The target is an FCD domain-containing protein from Streptosporangiaceae, possibly a single domain of it: MNMPSRSAIVRRRRTFVHVVLRDLSETGDVTVPPWWADEIQREFGGLSGFLAELSRQWWTAYAAHLDALIELGAGDPAQAWADVTEQMPHLRAVLDSYAGEDALAEAEQRHCDVLRWTTRRDTRRAA

The starting binder is an antibody Fv: VH: QVQLQQSGPRLVRPSQTLSLTCAISGDSVSSTGSAWSWIRQSPSRGLEWLGRTYYLGSWRNYYAVSVKSRITVNPDTSRNQFTLQLNSVTPEDTALYYCARVESVLFYRTDFDYWGQGTLVTVSS VL: QSALTQPASVSGSPGQSITISCTGTSSDDRSDDYVSWYQQHPDKAPKVLLYDVLTYASGVSSRFSGSKSGNTASLTISGLQAEDQADYHCSSGNIDGIVVFGGGTKLTVL

Here is the predicted structure of the unmutated complex.
């Protein structure tokens, strides 16, 4: 029957995030406007789930970039953070606008702790 | 039930502007859950999407690369309709023109669920 | 330069299954990932059957099924009936919001 695979769900969610971020970028918004609320509820169960996916994408990119810099002998976490921020400035801006959200802060801290542990680098976000 | 009713001239001279109107009932052109497109069909090109308009906090437009220098799609909320203007037409623009809806603001969705009745437009001298 | 290639025609007998392909050419935009399928009878507007490769439109028979492998999406019609004789089109949207259609496939039910 026509059941989506796990990889199809992940791809659909990535595309949805791209569409929302593009819309926010075109309007200059860094917070999610109410006309996205129903779609975010359907896809992620609410704003917290959406922000968690944004955080996951950011930290995946940051980890990959930092790992590449470490292999080249230059693995400065602050430089890696600056580089990824330049690549995805709007995604980071949206996450920063929600920095006070407890669930997001916990997710971001978990990502930071995992990466610090696996790379032996101090990857604490500048906070 | 959503219905799309097309109107406009069926004969247009080369170099003129083709203008068609799509009147909507059962939905609103400014509904944040719908996007409104023009699609044409000819024996030589098959189905060809031309462009769309939709409202999401502001009006948004996307146009096919092949026509984007000549096309405008305009909503009219007071009459609950949207229009196609295609400038500088040539005989290659002869086609059966449809308006159509997608019930989504997600631009990658292509499930056009309601179509107008179609308008055969001939471009000739 | 996105394009969707379909066979010009296919045929089958009542009760058989047939498959119509829709192949994208561009690796840049992955346009074949969001494929919709349409049925069009003569002198009528197209009617959407499937979207997002395999998701049914409202009221569409389970005899229609969709799949995708690489850049090729497929529509399979099982248990062919005379009413299935029509033109079939595929479409896709890309990440830039552009929609493209395939050239169409004429299905003849023998």

The site is mostly helical, with a loop at the target's N-terminus. At the start, heavy-chain CDR-H3 lies against target T15, F16, V19 and W36, and CDR-H2 meets target W35 and W36. Salt bridges join heavy-chain R60 to target D23 and light-chain D33 to target R11. Numbering runs sequentially along each chain. All structures and outcomes here are computed predictions about the interface, not measurements.

What does light-chain Y34W do in CDR-L1? It comes out level with the starting sequence in the prediction. Tyrosine only grazes target T15 while the larger tryptophan rests against it, but the added contact brings no clear benefit, and tyrosine stays.

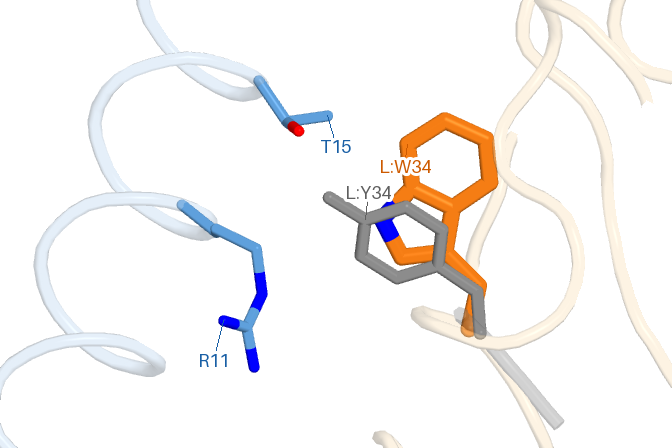
Light-chain Y34W beside target R11 and T15, with the old side chain gray, the new one orange and target residues blue. Here and below, any dashes link polar atoms that lie close in one sampled model; some don't hold up in repeat predictions, and the text doesn't count them.

How does light-chain R30L fare in the same loop? This swap comes out ahead and joins the parent sequence, the best design so far. Arginine sits near target R11, another positive charge, whereas leucine makes no lasting target contact. The gain probably comes from relieving repulsion.

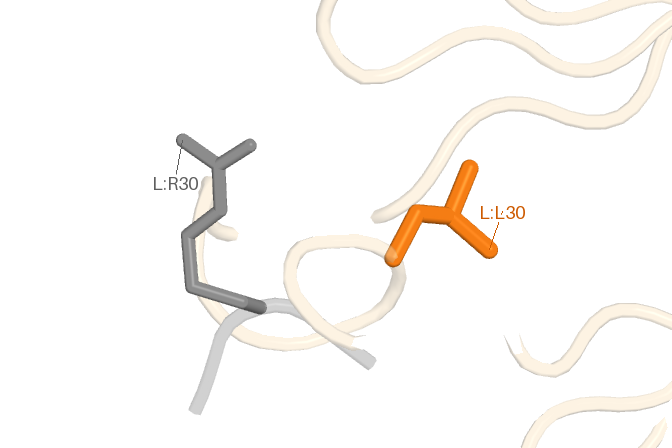
Light-chain R30L, with the old binder laid onto the new pose.

What happens with heavy-chain G33M in CDR-H1? The prediction puts it far ahead, and it is carried forward. Glycine has no stable contact, but methionine lies against target D38, E39 and R42. CDR-H3 gains hydrogen bonds too: heavy-chain S104 and the backbone of heavy-chain E103 to target R42, and the backbone of heavy-chain V105 to target E39. The long, flexible side chain may fill a gap along the carbon stems of these charged residues and help seat the neighbouring loop.

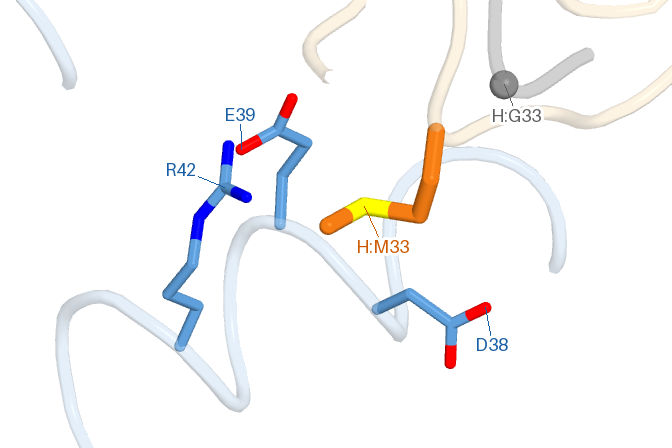
Heavy-chain G33M with target D38, E39 and R42.

What about heavy-chain S104Y in CDR-H3? It falls far behind the parent sequence and is dropped. Serine hydrogen-bonds to target E39 and R42. With tyrosine the prediction settles on no reliable arrangement, so crowding by the ring is only a possible explanation.

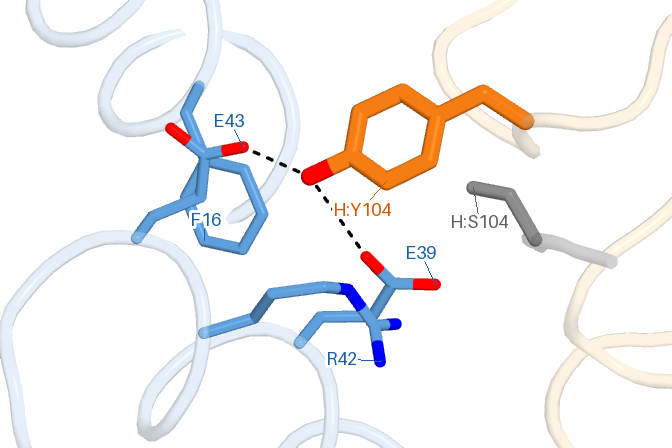
Heavy-chain S104Y with target F16, E39, R42 and E43.

How does light-chain L30N compare? The two come out about even, so leucine remains. Leucine now brushes target T15, and asparagine holds no contact. Light-chain D33 loses its salt bridge, light-chain Y34 its packing against target T15, and heavy-chain S104 its bond to target R42, without evident cost. The tie suggests that shedding the positive charge matters more than which neutral residue replaces it.

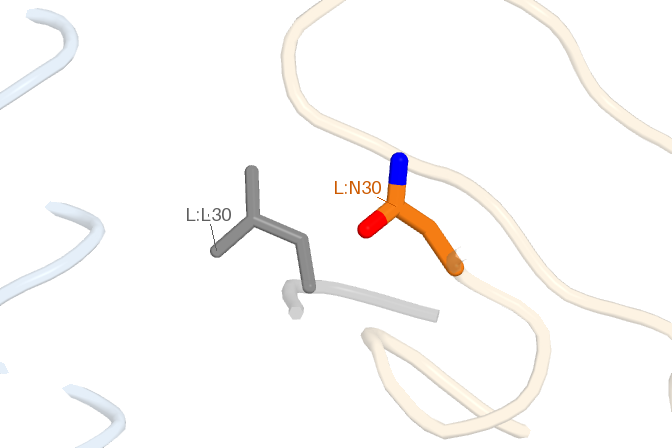
Light-chain L30N, with the old binder overlaid on the new pose.

What follows from heavy-chain E103Q in CDR-H3? The prediction hardly moves, and glutamate stays. Both residues bond to target R42 through the backbone, which may be why the side chain's charge matters little.

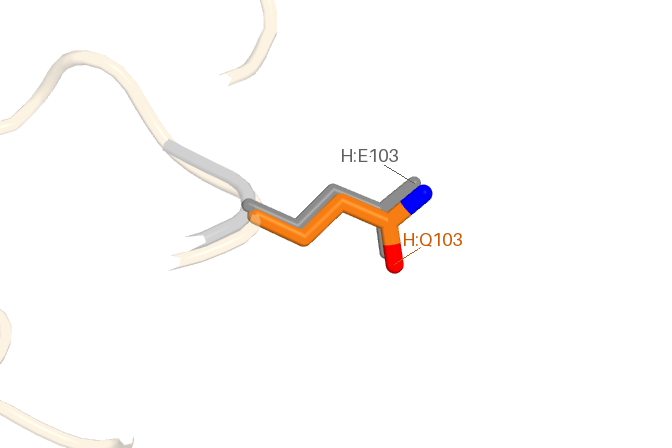
A close view of heavy-chain E103Q.

Where does heavy-chain F107A leave the design? About level, and the swap is not kept. Alanine gives up the CDR-H3 ring's contacts with target V19 and R22, and heavy-chain S104 loses its bond to target R42. In possible compensation, heavy-chain V105 meets target W36 and light-chain D96 forms a salt bridge with target R22.

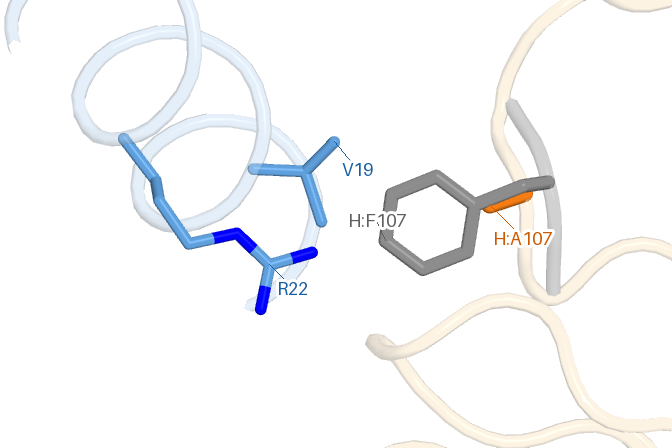
Heavy-chain F107A with target V19 and R22.

And light-chain L54P in CDR-L2? It comes out neither ahead nor behind, leaving the parent sequence unchanged. Leucine rests on target P4, while proline only skims target N2. The three contacts lost with light-chain L30N disappear here too, again without a clear penalty.

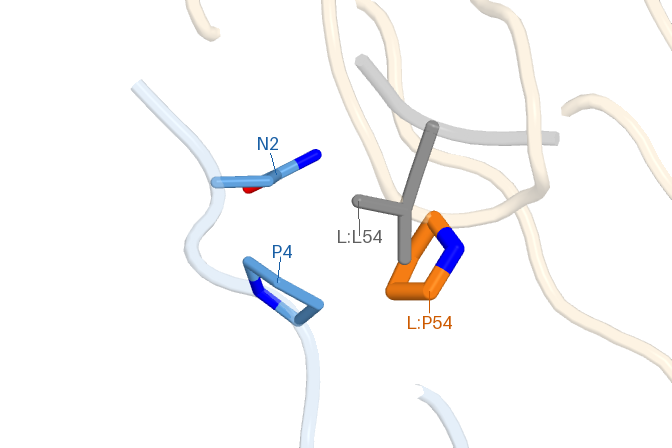
Light-chain L54P with target N2 and P4.

What is the effect of heavy-chain M33T? This step comes out behind, so methionine stays. Where methionine spans target D38, E39 and R42, threonine scarcely reaches D38, and heavy-chain E103 and S104 both lose their bonds to target R42. A short, branched side chain seems unable to fill this space.

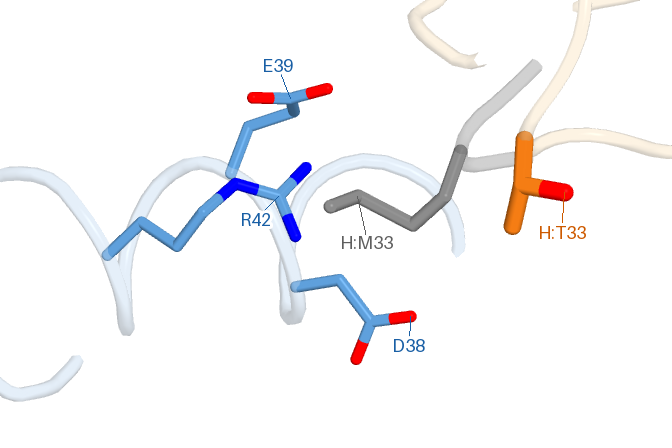
Heavy-chain M33T with target D38, E39 and R42.

How does heavy-chain S104G turn out? It lands far behind in the prediction and is set aside. Serine's bonds to target E39 and R42 give way to a faint contact with E39. Heavy-chain T32 also leaves target W35 and heavy-chain E103 loses its bond to target R42, although light-chain D96 pairs with target R22. Removing the hydroxyl, and perhaps loosening the loop, plausibly explains the drop.

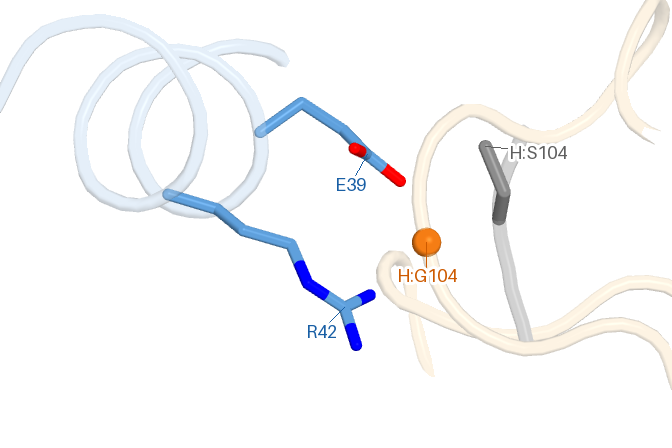
Heavy-chain S104G with target E39 and R42.

What comes of heavy-chain F107P? It comes out ahead and enters the parent sequence. Proline keeps the contact with target V19 but releases target R22, which forms a salt bridge with light-chain D96. Light-chain I95 loses its contact with target H18. Alanine allows the same bridge and only ties, so proline's advantage may lie in also touching target V19, or in stiffening the loop.

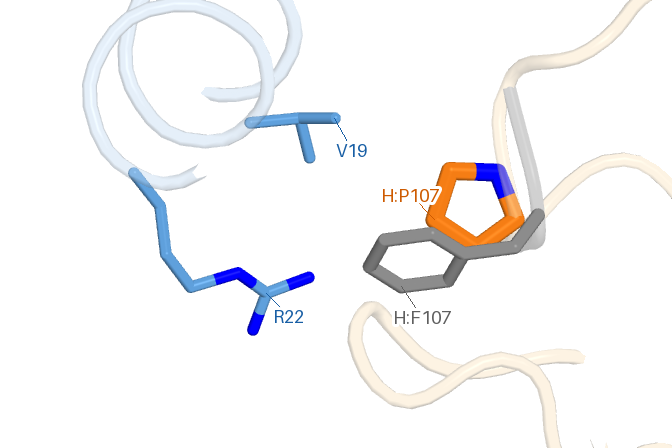
Heavy-chain F107P with target V19 and R22.

What does light-chain D33E change in CDR-L1? Little in the predicted outcome, so aspartate is retained. The salt bridge to target R11 becomes a backbone hydrogen bond, while light-chain S31 and Y34 pick up contacts with that arginine. The two arrangements appear to balance.

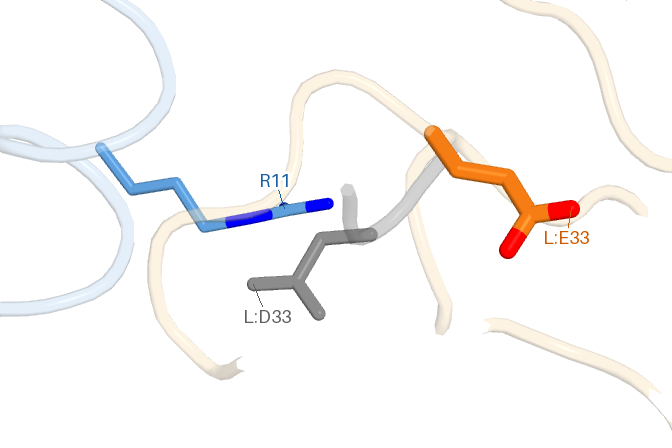
Light-chain D33E with target R11, the old binder laid onto the new pose.

How does light-chain L54S fare? It draws level with the parent sequence and is not adopted. Leucine here lies against target N2, which the smaller serine hardly reaches. As with proline, packing against the target's N-terminal loop seems to count for little.

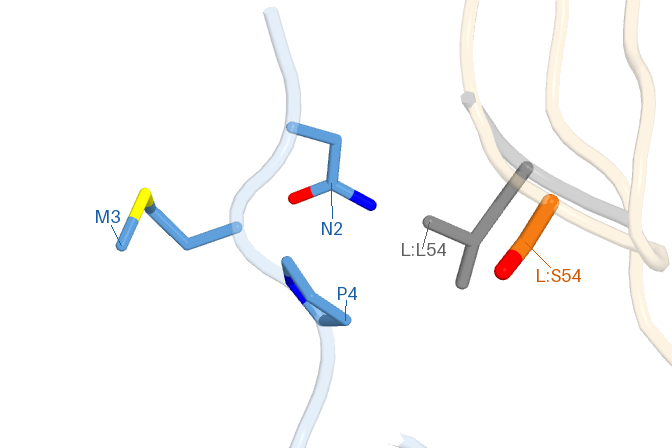
Light-chain L54S with target N2, M3 and P4.

What does heavy-chain E103Q do with proline now in its loop? Again the result is a tie, and glutamate stays. The backbone bond to target R42 persists with either side chain.

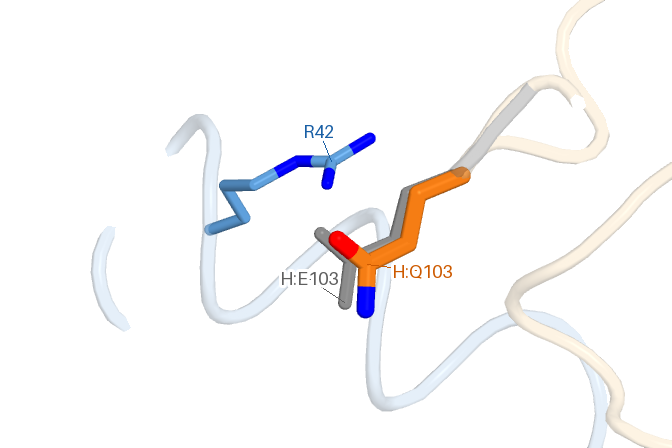
Heavy-chain E103Q with target R42.

What happens with heavy-chain L56F in CDR-H2? The prediction places it behind, and leucine is kept. Both residues sit against target W35 and W36, but with phenylalanine, heavy-chain T32 loses its contact with target W35. The bulkier ring may disturb the fit around the tryptophans.

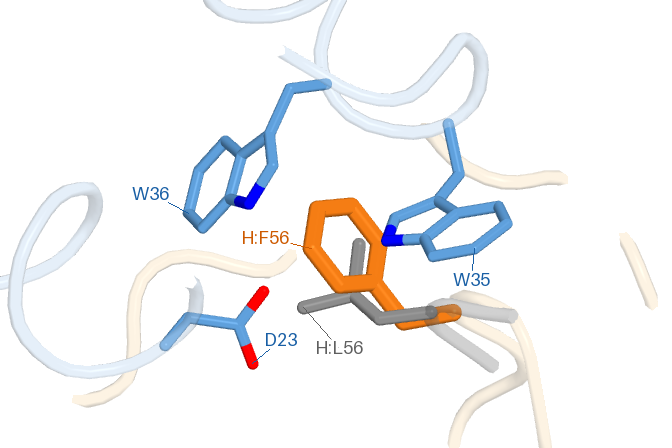
Heavy-chain L56F with target D23, W35 and W36.

How does heavy-chain S104Y fare in the proline-containing loop? It comes out far behind, and serine remains. Tyrosine leans on target R42 in place of serine's hydrogen bonds to target E39 and R42. Heavy-chain M33 and E103 both lose hold of that arginine, suggesting that the ring displaces them. Heavy-chain R109 no longer sits near that like charge, but any relief is evidently too small.

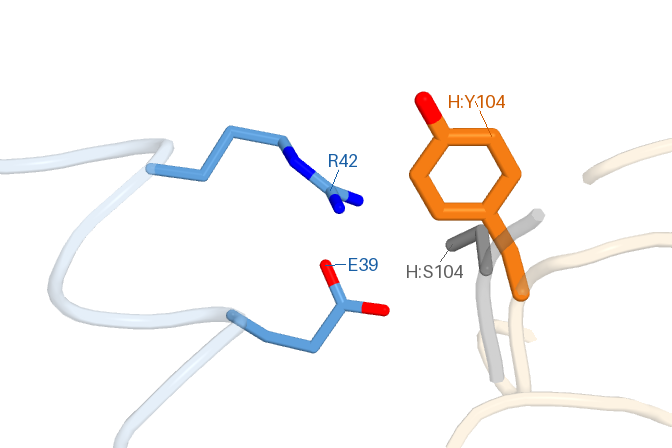
Heavy-chain S104Y with target E39 and R42.

Which design comes out best overall? The one carrying light-chain R30L and heavy-chain G33M/F107P, far ahead of the start and with a confidently predicted interface: VH: QVQLQQSGPRLVRPSQTLSLTCAISGDSVSSTMSAWSWIRQSPSRGLEWLGRTYYLGSWRNYYAVSVKSRITVNPDTSRNQFTLQLNSVTPEDTALYYCARVESVLPYRTDFDYWGQGTLVTVSS VL: QSALTQPASVSGSPGQSITISCTGTSSDDLSDDYVSWYQQHPDKAPKVLLYDVLTYASGVSSRFSGSKSGNTASLTISGLQAEDQADYHCSSGNIDGIVVFGGGTKLTVL

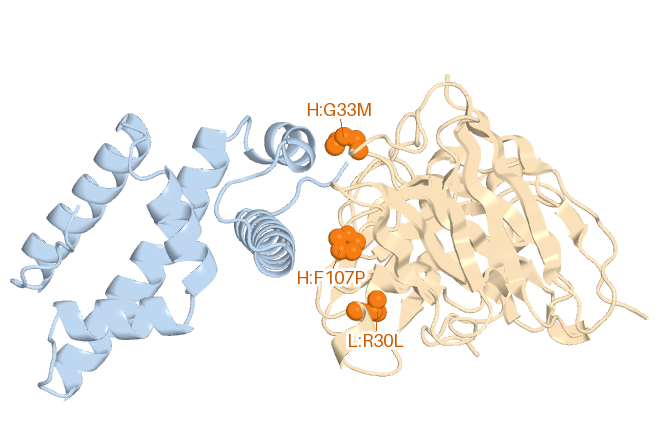
The whole final complex, with the target pale blue, the binder pale orange and side chains that differ from the start as orange spheres.

What, then, does this target want from a binder? The predictions respond most strongly around target D38, E39 and R42. They favor a long, flexible methionine at heavy-chain 33 over glycine or threonine, and a small, hydrogen-bonding serine at heavy-chain 104, where both glycine and tyrosine fall far behind. On the nonpolar surface, they favor proline at heavy-chain 107 against target V19 and leucine at heavy-chain 56 against target W35 and W36, each over the bulkier phenylalanine.

Heavy-chain L106 and Y108 add packing, and heavy-chain R60 and light-chain D96 pair with target D23 and R22 respectively, though no step tests these positions. The swaps tried at heavy-chain 103 and light-chain 33, 34 and 54 make little difference. Near target R11, the predictions favor a neutral residue at light-chain 30, keeping a second positive charge away from that arginine.